Substitutions in a minibinder against a ribonuclease P protein

The target was the ribonuclease P protein component from Candidatus Kaiserbacteria bacterium.

Target sequence: MFKKSNRLSKSEFSEYFRTGNKKHFPHLTIIRSKEEEKTKVSVVVGKKVAKSAVRRNTLRRRVYAVLKKLDTPTNPLGVLIVVLKPSFNSLTRKTAEEFVQESIAEVVKGA

Starting binder sequence: PSEDEAIIIYFETELSIIDNFIRNNRGRLSPPALQYLLDTKEIIEAFLDFLRGDDDDEEEEEQ

Folding the sequences together gives this model.
């Protein structure tokens, strides 16, 4: 759960899609930019991942909860877009959370 | 067109360009190059679903 000031606009999605560093993982893609120090995050869950809006919100909440734990005042995430792949929906809650945490750690380490 | 429509058209155009490129070059693309293009296509499709889909902004803010 991230606040209003930590949200990307539609035009910001377009910009960071073009300019951000993309890392592709088996269940998600992470797009990260270090040009902003203030955290701006979005989790994109397409209809191909889950047809039910309730299910898409559940998946979105799982990812945001992990990001919220990782985002600290001393180590902000920066601009981060997480795009879920359909296979993410097949993961158990625990496996999904671990995968997100490992994927973010890899992106931050490789920065 | 509105700003939202212009963004959608932009991504639809990018998707068409990628589709045409894959169709015309599939036999010449290395497996990593093909996978990169397919991954990019999936990201664009997910963005289009978001742009055309439900207004989830309030749920993300409140949850």
């Amino acid at each position: 759960m991230f606040k209003k000031s930590n949200r990307l606009s539609k035009s910001e999605f377009s910009e960071y899609f073009r300019t951000g560093n993309k890392k592709h993982f088996p269940h998600l893609t992470i797009i990260r930019s270090k040009e902003e120090e203030k955290t701006k995050v979005s989790v994109v869950v397409g209809k191909k991942v889950a047809k039910s809006a309730v299910r898409r919100n559940t998946l979105r909440r799982r990812v945001y909860a992990v990001l919220k734990k990782l985002d600290t005042p001393t180590n902000p995430l920066g601009v981060l877009i997480v795009v879920l792949k359909p296979s993410f929906n097949s993961l158990t809650r625990k496996t999904a959370e671990e995968f997100v945490q490992e994927s973010i750690a890899e992106v931050v380490k490789g920065a | 067109p509105s700003e939202d429509e212009a963004i959608i058209i932009y991504f639809e155009t990018e998707l068409s360009i990628i589709d045409n490129f894959i169709r015309n070059n599939r036999g010449r693309l290395s497996p990593p190059a093909l996978q990169y293009l397919l991954d990019t296509k999936e990201i664009i499709e997910a963005f289009l679903d978001f742009l055309r889909g439900d207004d989830d902004d309030e749920e993300e803010e409140e949850q």

The structures described here were predicted, and every change in binding was a computational model's judgment of those structures, not a measurement.

1. The first mutant carried E61→D in the binder's acidic C-terminal tail, where the glutamate had no lasting contact with the target. It ranked about level with the starting design, which remained the incumbent. The shorter aspartate found no steady partner either.

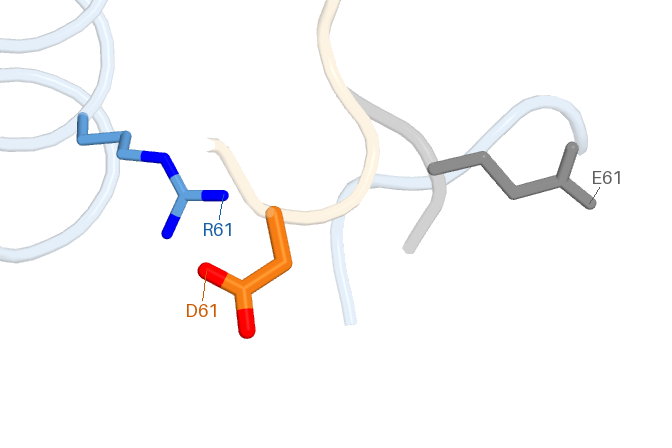
E61→D near target R61, with the old binder laid onto the new pose; the old side chain is gray, the new one orange and the target's residues blue. These views use one predicted model apiece and draw its polar contacts as dashes; the text counts only contacts that most of the models share.

2. Three substitutions came together: L51→E in helix 2, and D56→V and E60→F in the tail. L51 had rested against target K10, while neither tail residue had a regular partner. The mutant ranked higher and became the incumbent. E51 stayed against K10 and added a salt bridge, V56 grazed target N57 and R60, and F60 settled among target F2, K3, K4, N6, R7, V41 and Y64. The ring plausibly anchored the tail between aromatic groups and the aliphatic stems of basic side chains, though this mutant could not separate the three contributions.

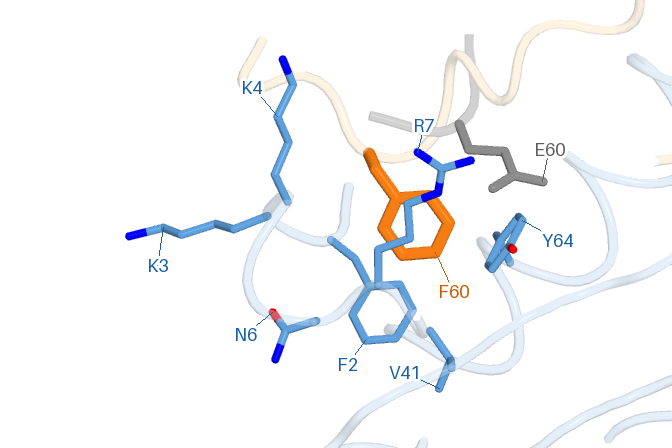
E60→F with target F2, K3, K4, N6, R7, V41 and Y64.

3. Near the tail's tip, E62→D shortened a residue that had only brushed target K3. The ranking hardly moved, and the incumbent stayed. D62 lay against target K4 and formed a salt bridge with it, but an ion pair so near the chain's end may be worth little in competition with water.

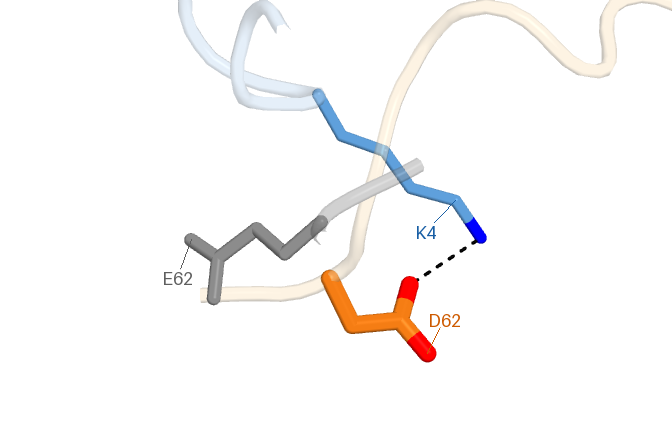
E62→D with target K4, the old binder superimposed on the new pose.

4. E62→D returned alongside E3→M in helix 1 and F47→I in helix 2. E62 and E3 had made glancing contact with target K3 and S11, respectively, and F47 had leaned on target K10 and F13. This combination ranked higher, and all three were carried forward. M3 lay across target K10 and S11, I47 met target F13, F17 and V44, and D62 again paired with target K4. Since D62 had made no clear difference alone, a better nonpolar fit at one or both helical positions seemed the likelier cause.

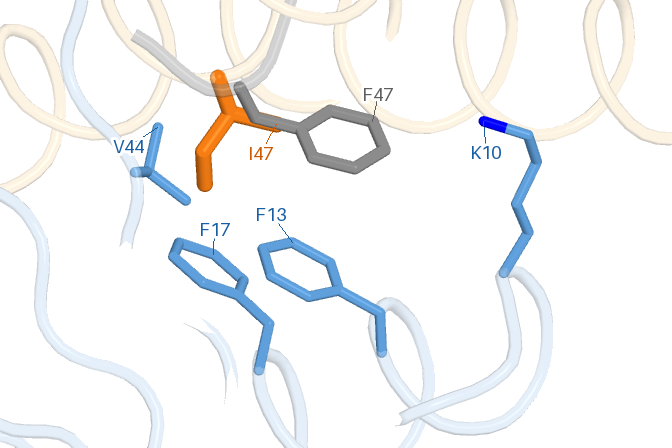
F47→I with target K10, F13, F17 and V44.

5. I43→V removed one carbon from a helix 2 side chain seated against target F17, T29 and V83. The valine mutant ranked higher and took over as incumbent. V43 kept the same partners, while binder I47 lost its contact with target V44. The smaller branched side chain may have fitted more comfortably, but the contacts themselves did not explain the gain.

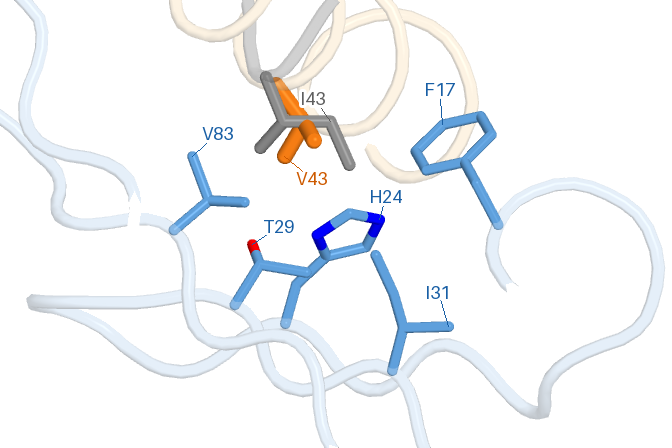
I43→V with target F17, H24, T29, I31 and V83.

6. V56→D restored the original tail residue where valine had skimmed target N57 and R60. It ranked lower, so valine stayed. D56 just reached N57, and its binder neighbor D57 lost its contacts with target R60 and Y64, including a hydrogen bond to the tyrosine. Salt bridges appeared from binder D57 to target R7 and from binder E58 to target R61, but apparently did not repay that loss.

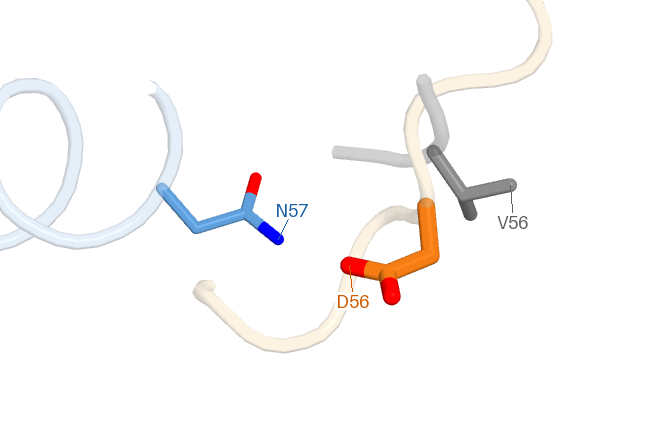
V56→D with target N57.

7. F60→A cut the tail's phenylalanine back to a methyl group, at the site formed by the target's N-terminal residues, V41 and Y64. The mutant ranked far lower and was dropped. A60 held no stable contact. Binder D57 also let go of target Y64, and binder E61 lost its main-chain hydrogen bond to target F2, suggesting that the ring had held the surrounding tail in place as well as filling its own site.

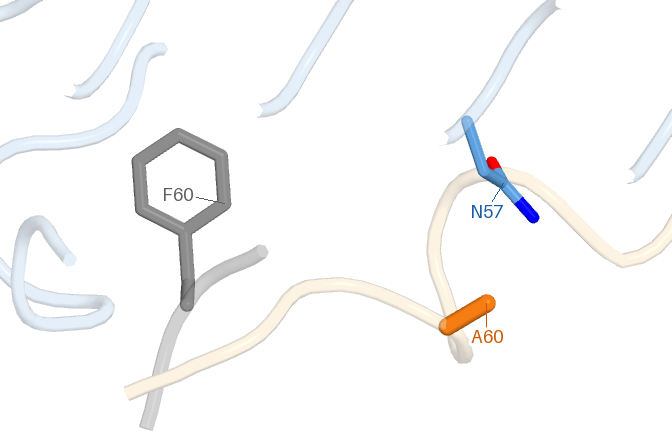
F60→A with target N57, the old binder overlaid on the new pose.

8. Just past helix 2, G53→N put a side chain on a loop residue that had lightly touched target K47. This ranked lower than the incumbent, which kept its glycine. N53 made fuller contact with K47, but binder D57 no longer nestled against target R60 and Y64. Glycine's backbone freedom may have helped direct the tail toward those residues.

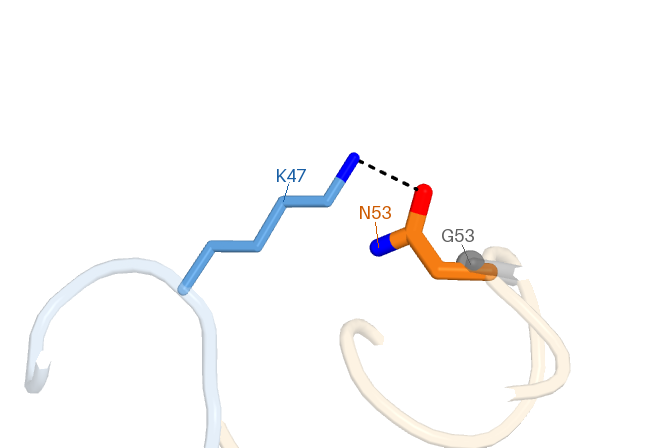
G53→N with target K47.

9. Two conservative substitutions, D39→E and K41→R, were made in helix 2. D39 had sat against target H24, and K41 had no consistent target contact. Together they ranked higher, giving a new incumbent. E39 retained H24 and formed a salt bridge with target K85, a pairing that D39 had shown in the starting design but since lost. Binder E42 also paired with target K48, while R41 remained unengaged. The longer reach of glutamate was a reasonable explanation, although neither substitution was tested alone.

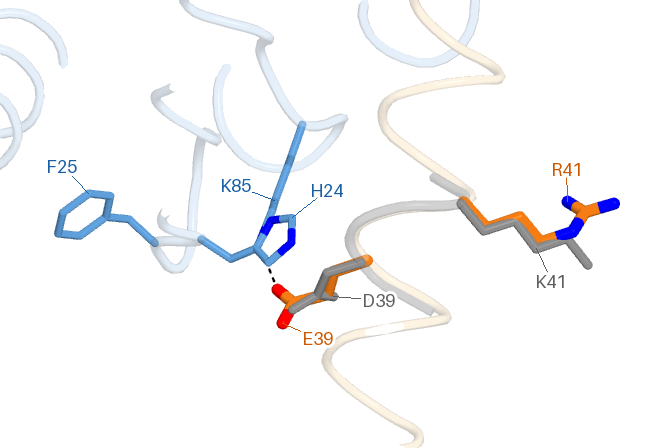
D39→E and K41→R with target H24, F25 and K85.

10. E58→A neutralized a tail residue that had only grazed target M1. The result ranked far lower and was not kept. A58 had marginal contact with target R7. Elsewhere, the salt bridges from binder E42 to target K48 and from binder D55 to target R60 disappeared, as did the hydrogen bond from binder D57 to target Y64. The negative charge may have helped position the tail over this basic surface even without a fixed partner.

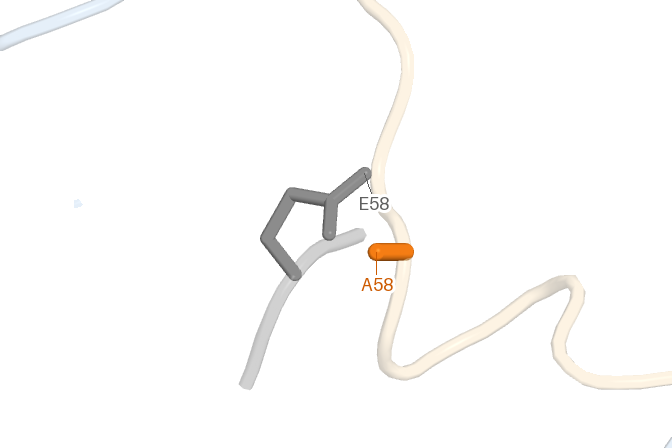
E58→A with the old binder laid onto the new pose and no target residue near enough to draw.

11. I7→Q in helix 1 was combined with V56→D. I7 had lain against target K10, and V56 had been in faint contact with target N57 and R60. The pair ranked lower, leaving the incumbent unchanged. Q7 hydrogen-bonded to target S14 and the K10 backbone, but binder M3 lost its contact with K10 and binder D4 its salt bridge to it. D56 brushed target R7 and R60. Because V56→D had already ranked lower alone, the glutamine's own effect remained uncertain.

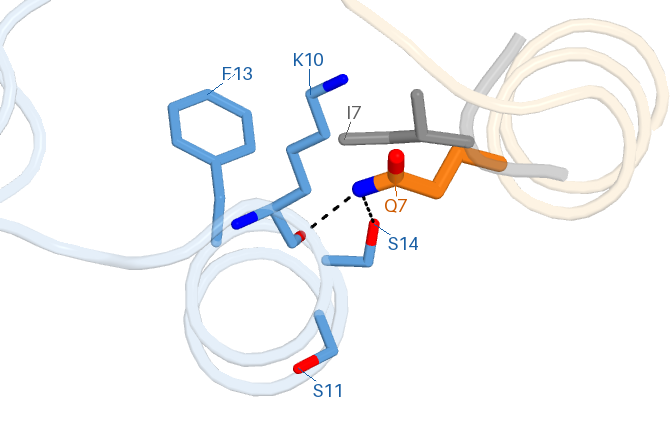
I7→Q with target K10, S11, F13 and S14.

12. E58→D shortened the tail glutamate that skimmed target M1, keeping its charge. The mutant ranked higher and replaced the incumbent. D58 itself made only light contact with target M1 and R7, but binder D57 gained a backbone hydrogen bond with R7. Taken with the alanine result, this suggested that the position suited an acid, and that the shorter one let the adjacent chain settle better.

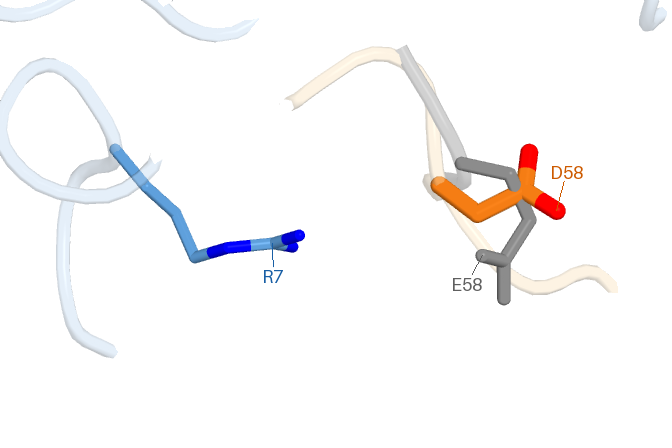
E58→D with target R7.

13. D57→N exchanged a carboxylate for an amide of similar size. The aspartate had rested on target R60 and Y64, with a hydrogen bond to Y64 and a backbone hydrogen bond with target R7. Asparagine ranked lower and was discarded. It made neither bond and scarcely reached R60 and Y64, so the site probably depended on a charged acceptor beside the arginines.

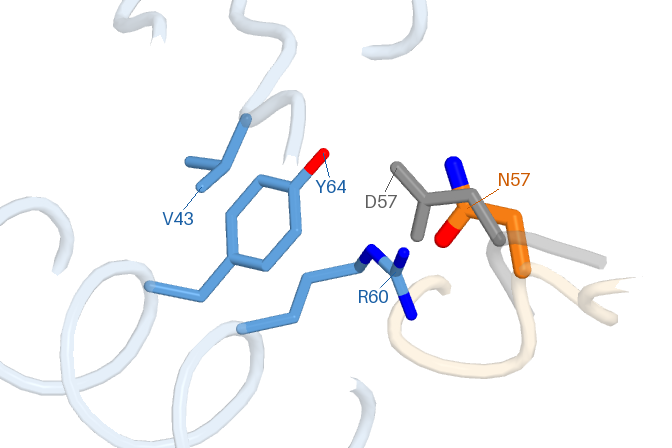
D57→N with target V43, R60 and Y64.

14. This mutant combined I7→Q with E59→V and F60→A. I7 had contacted target K10 and F13, E59 had stretched along target R60, R61 and Y64, and F60 had occupied its site by the target's N-terminus. It ranked far lower, and none of the three was retained. Q7 stayed against K10 and hydrogen-bonded to its backbone, but neither V59 nor A60 kept hold of the target. Losing the ring could have been enough by itself, given the earlier F60→A result.

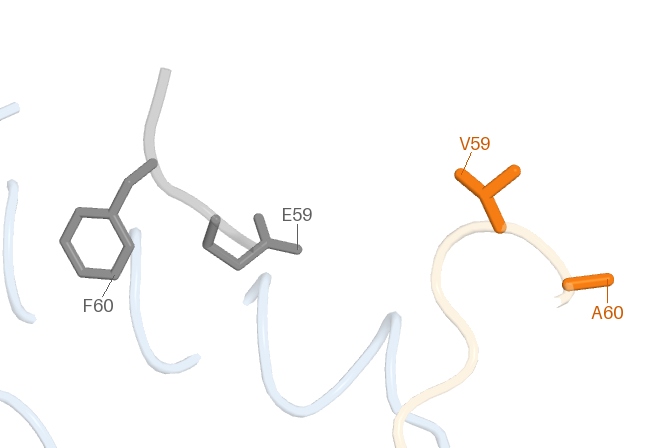
F60→A and E59→V with the old binder overlaid on the new pose and no target residue within drawing range.

15. N24→D in helix 1 came with E51→Y and E59→V. N24 had no persistent target contact, E51 had paired with target K10, and E59 had lain along target R60, R61 and Y64. The incumbent held, as the mutant ranked far lower. D24 remained unengaged, Y51 traded the salt bridge for contact with target F13, and V59 met target S42 and R60. Binder D57 lost its hydrogen bonds with target R7 and Y64, while binder F60 picked up target S9, K10 and F13. A rearranged tail and the missing ion pair may both have contributed.

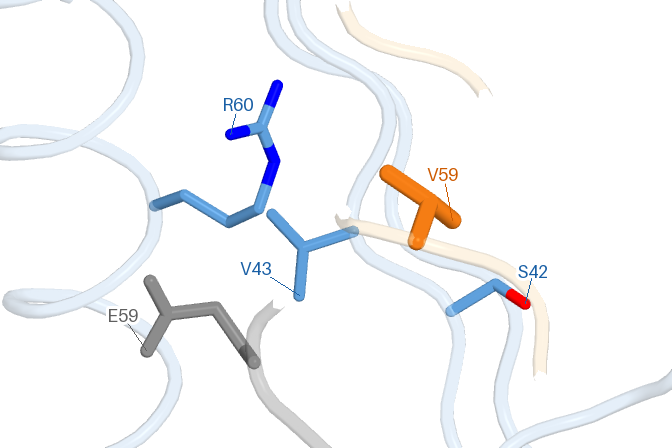
E59→V with target S42, V43 and R60, the old binder superimposed on the new pose.

16. I7→Q, D58→A and E59→V changed helix 1 and two tail acids at once. On the target, I7 had touched K10 and F13, D58 had brushed M1 and R7, and E59 had covered R60, R61 and Y64. This set ranked far lower and was rejected. The binder's pose shifted: V59 lay against target F13 and made a backbone hydrogen bond with target S42, while A58 grazed R7. Q7 bonded to target S14 and the K10 backbone, and binder D4 lost its salt bridge to K10. Reduced tail charge was a plausible cause, consistent with E58→A, though no substitution was isolated here.

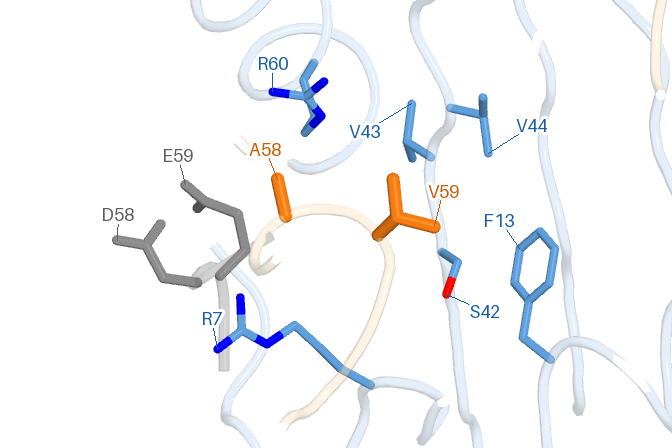
E59→V and D58→A with target R7, F13, S42, V43, V44 and R60, the old binder laid onto the new pose.

17. E39→D, G53→D and F60→A were made together. E39 had engaged target H24 and K85, G53 had just reached target K47, and F60 had sat among the target's N-terminal residues, V41 and Y64. The mutant ranked far below the incumbent and was set aside. D39 kept H24 but lost the K85 salt bridge, D53 leaned on K47 and paired with target R56, and A60 merely skimmed target R7. The missing ring was again the leading suspect, with any cost of the other substitutions unresolved.

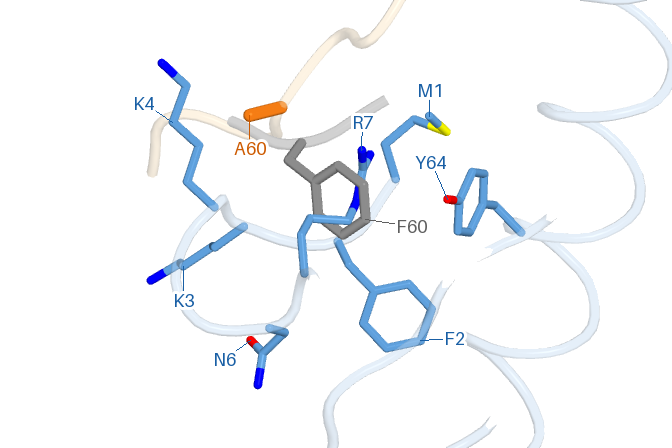
F60→A with target M1, F2, K3, K4, N6, R7 and Y64.

The best design overall was mutant 12, which ranked far higher than the start in predicted binding. It carried E3→M, D39→E, K41→R, I43→V, F47→I, L51→E, D56→V, E58→D, E60→F and E62→D.

Final binder sequence: PSMDEAIIIYFETELSIIDNFIRNNRGRLSPPALQYLLETREVIEAILDFERGDDVDDEFEDQ

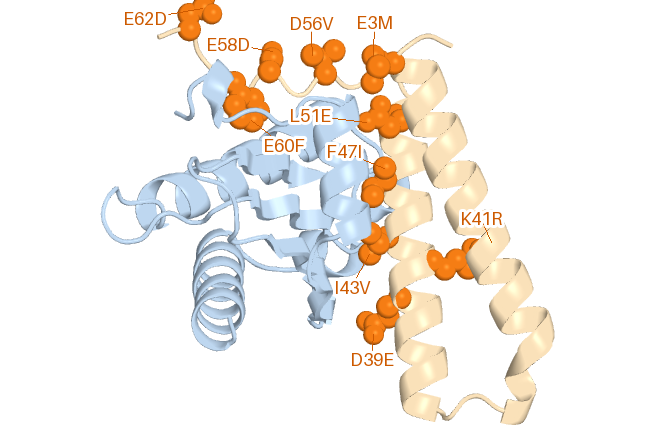
The whole final complex, with the target pale blue, the binder pale orange and side chains that differ from the start shown as orange spheres.

Against this target, the predictions favored an aromatic anchor within an acidic tail. Binder F60 filled the site between the target's N-terminus, V41 and Y64, while binder D55, D57 and E59 engaged the nearby arginines. Position 57 did better with aspartate than asparagine, and position 58 with an acid, preferably aspartate. More charge was not always preferred, since valine outranked aspartate at 56.

On the helices, the predictions favored compact branched side chains against the target's F13, F17, T29 and V83: valine at binder position 43 and, less certainly, isoleucine at 47. Binder I7, F11 and I44 completed that nonpolar face. Glutamates at 39 and 51 reached target K85 and K10, though their support came only from combined substitutions.

The changes to avoid, by these predictions, were removing the binder's F60 ring, neutralizing position 57 or 58, and replacing G53 with asparagine. Mutants containing Q7 or V59 also ranked lower, always in company with other changes. New salt bridges or hydrogen bonds did not rescue a mutant that loosened the tail's hold around target R60 and Y64.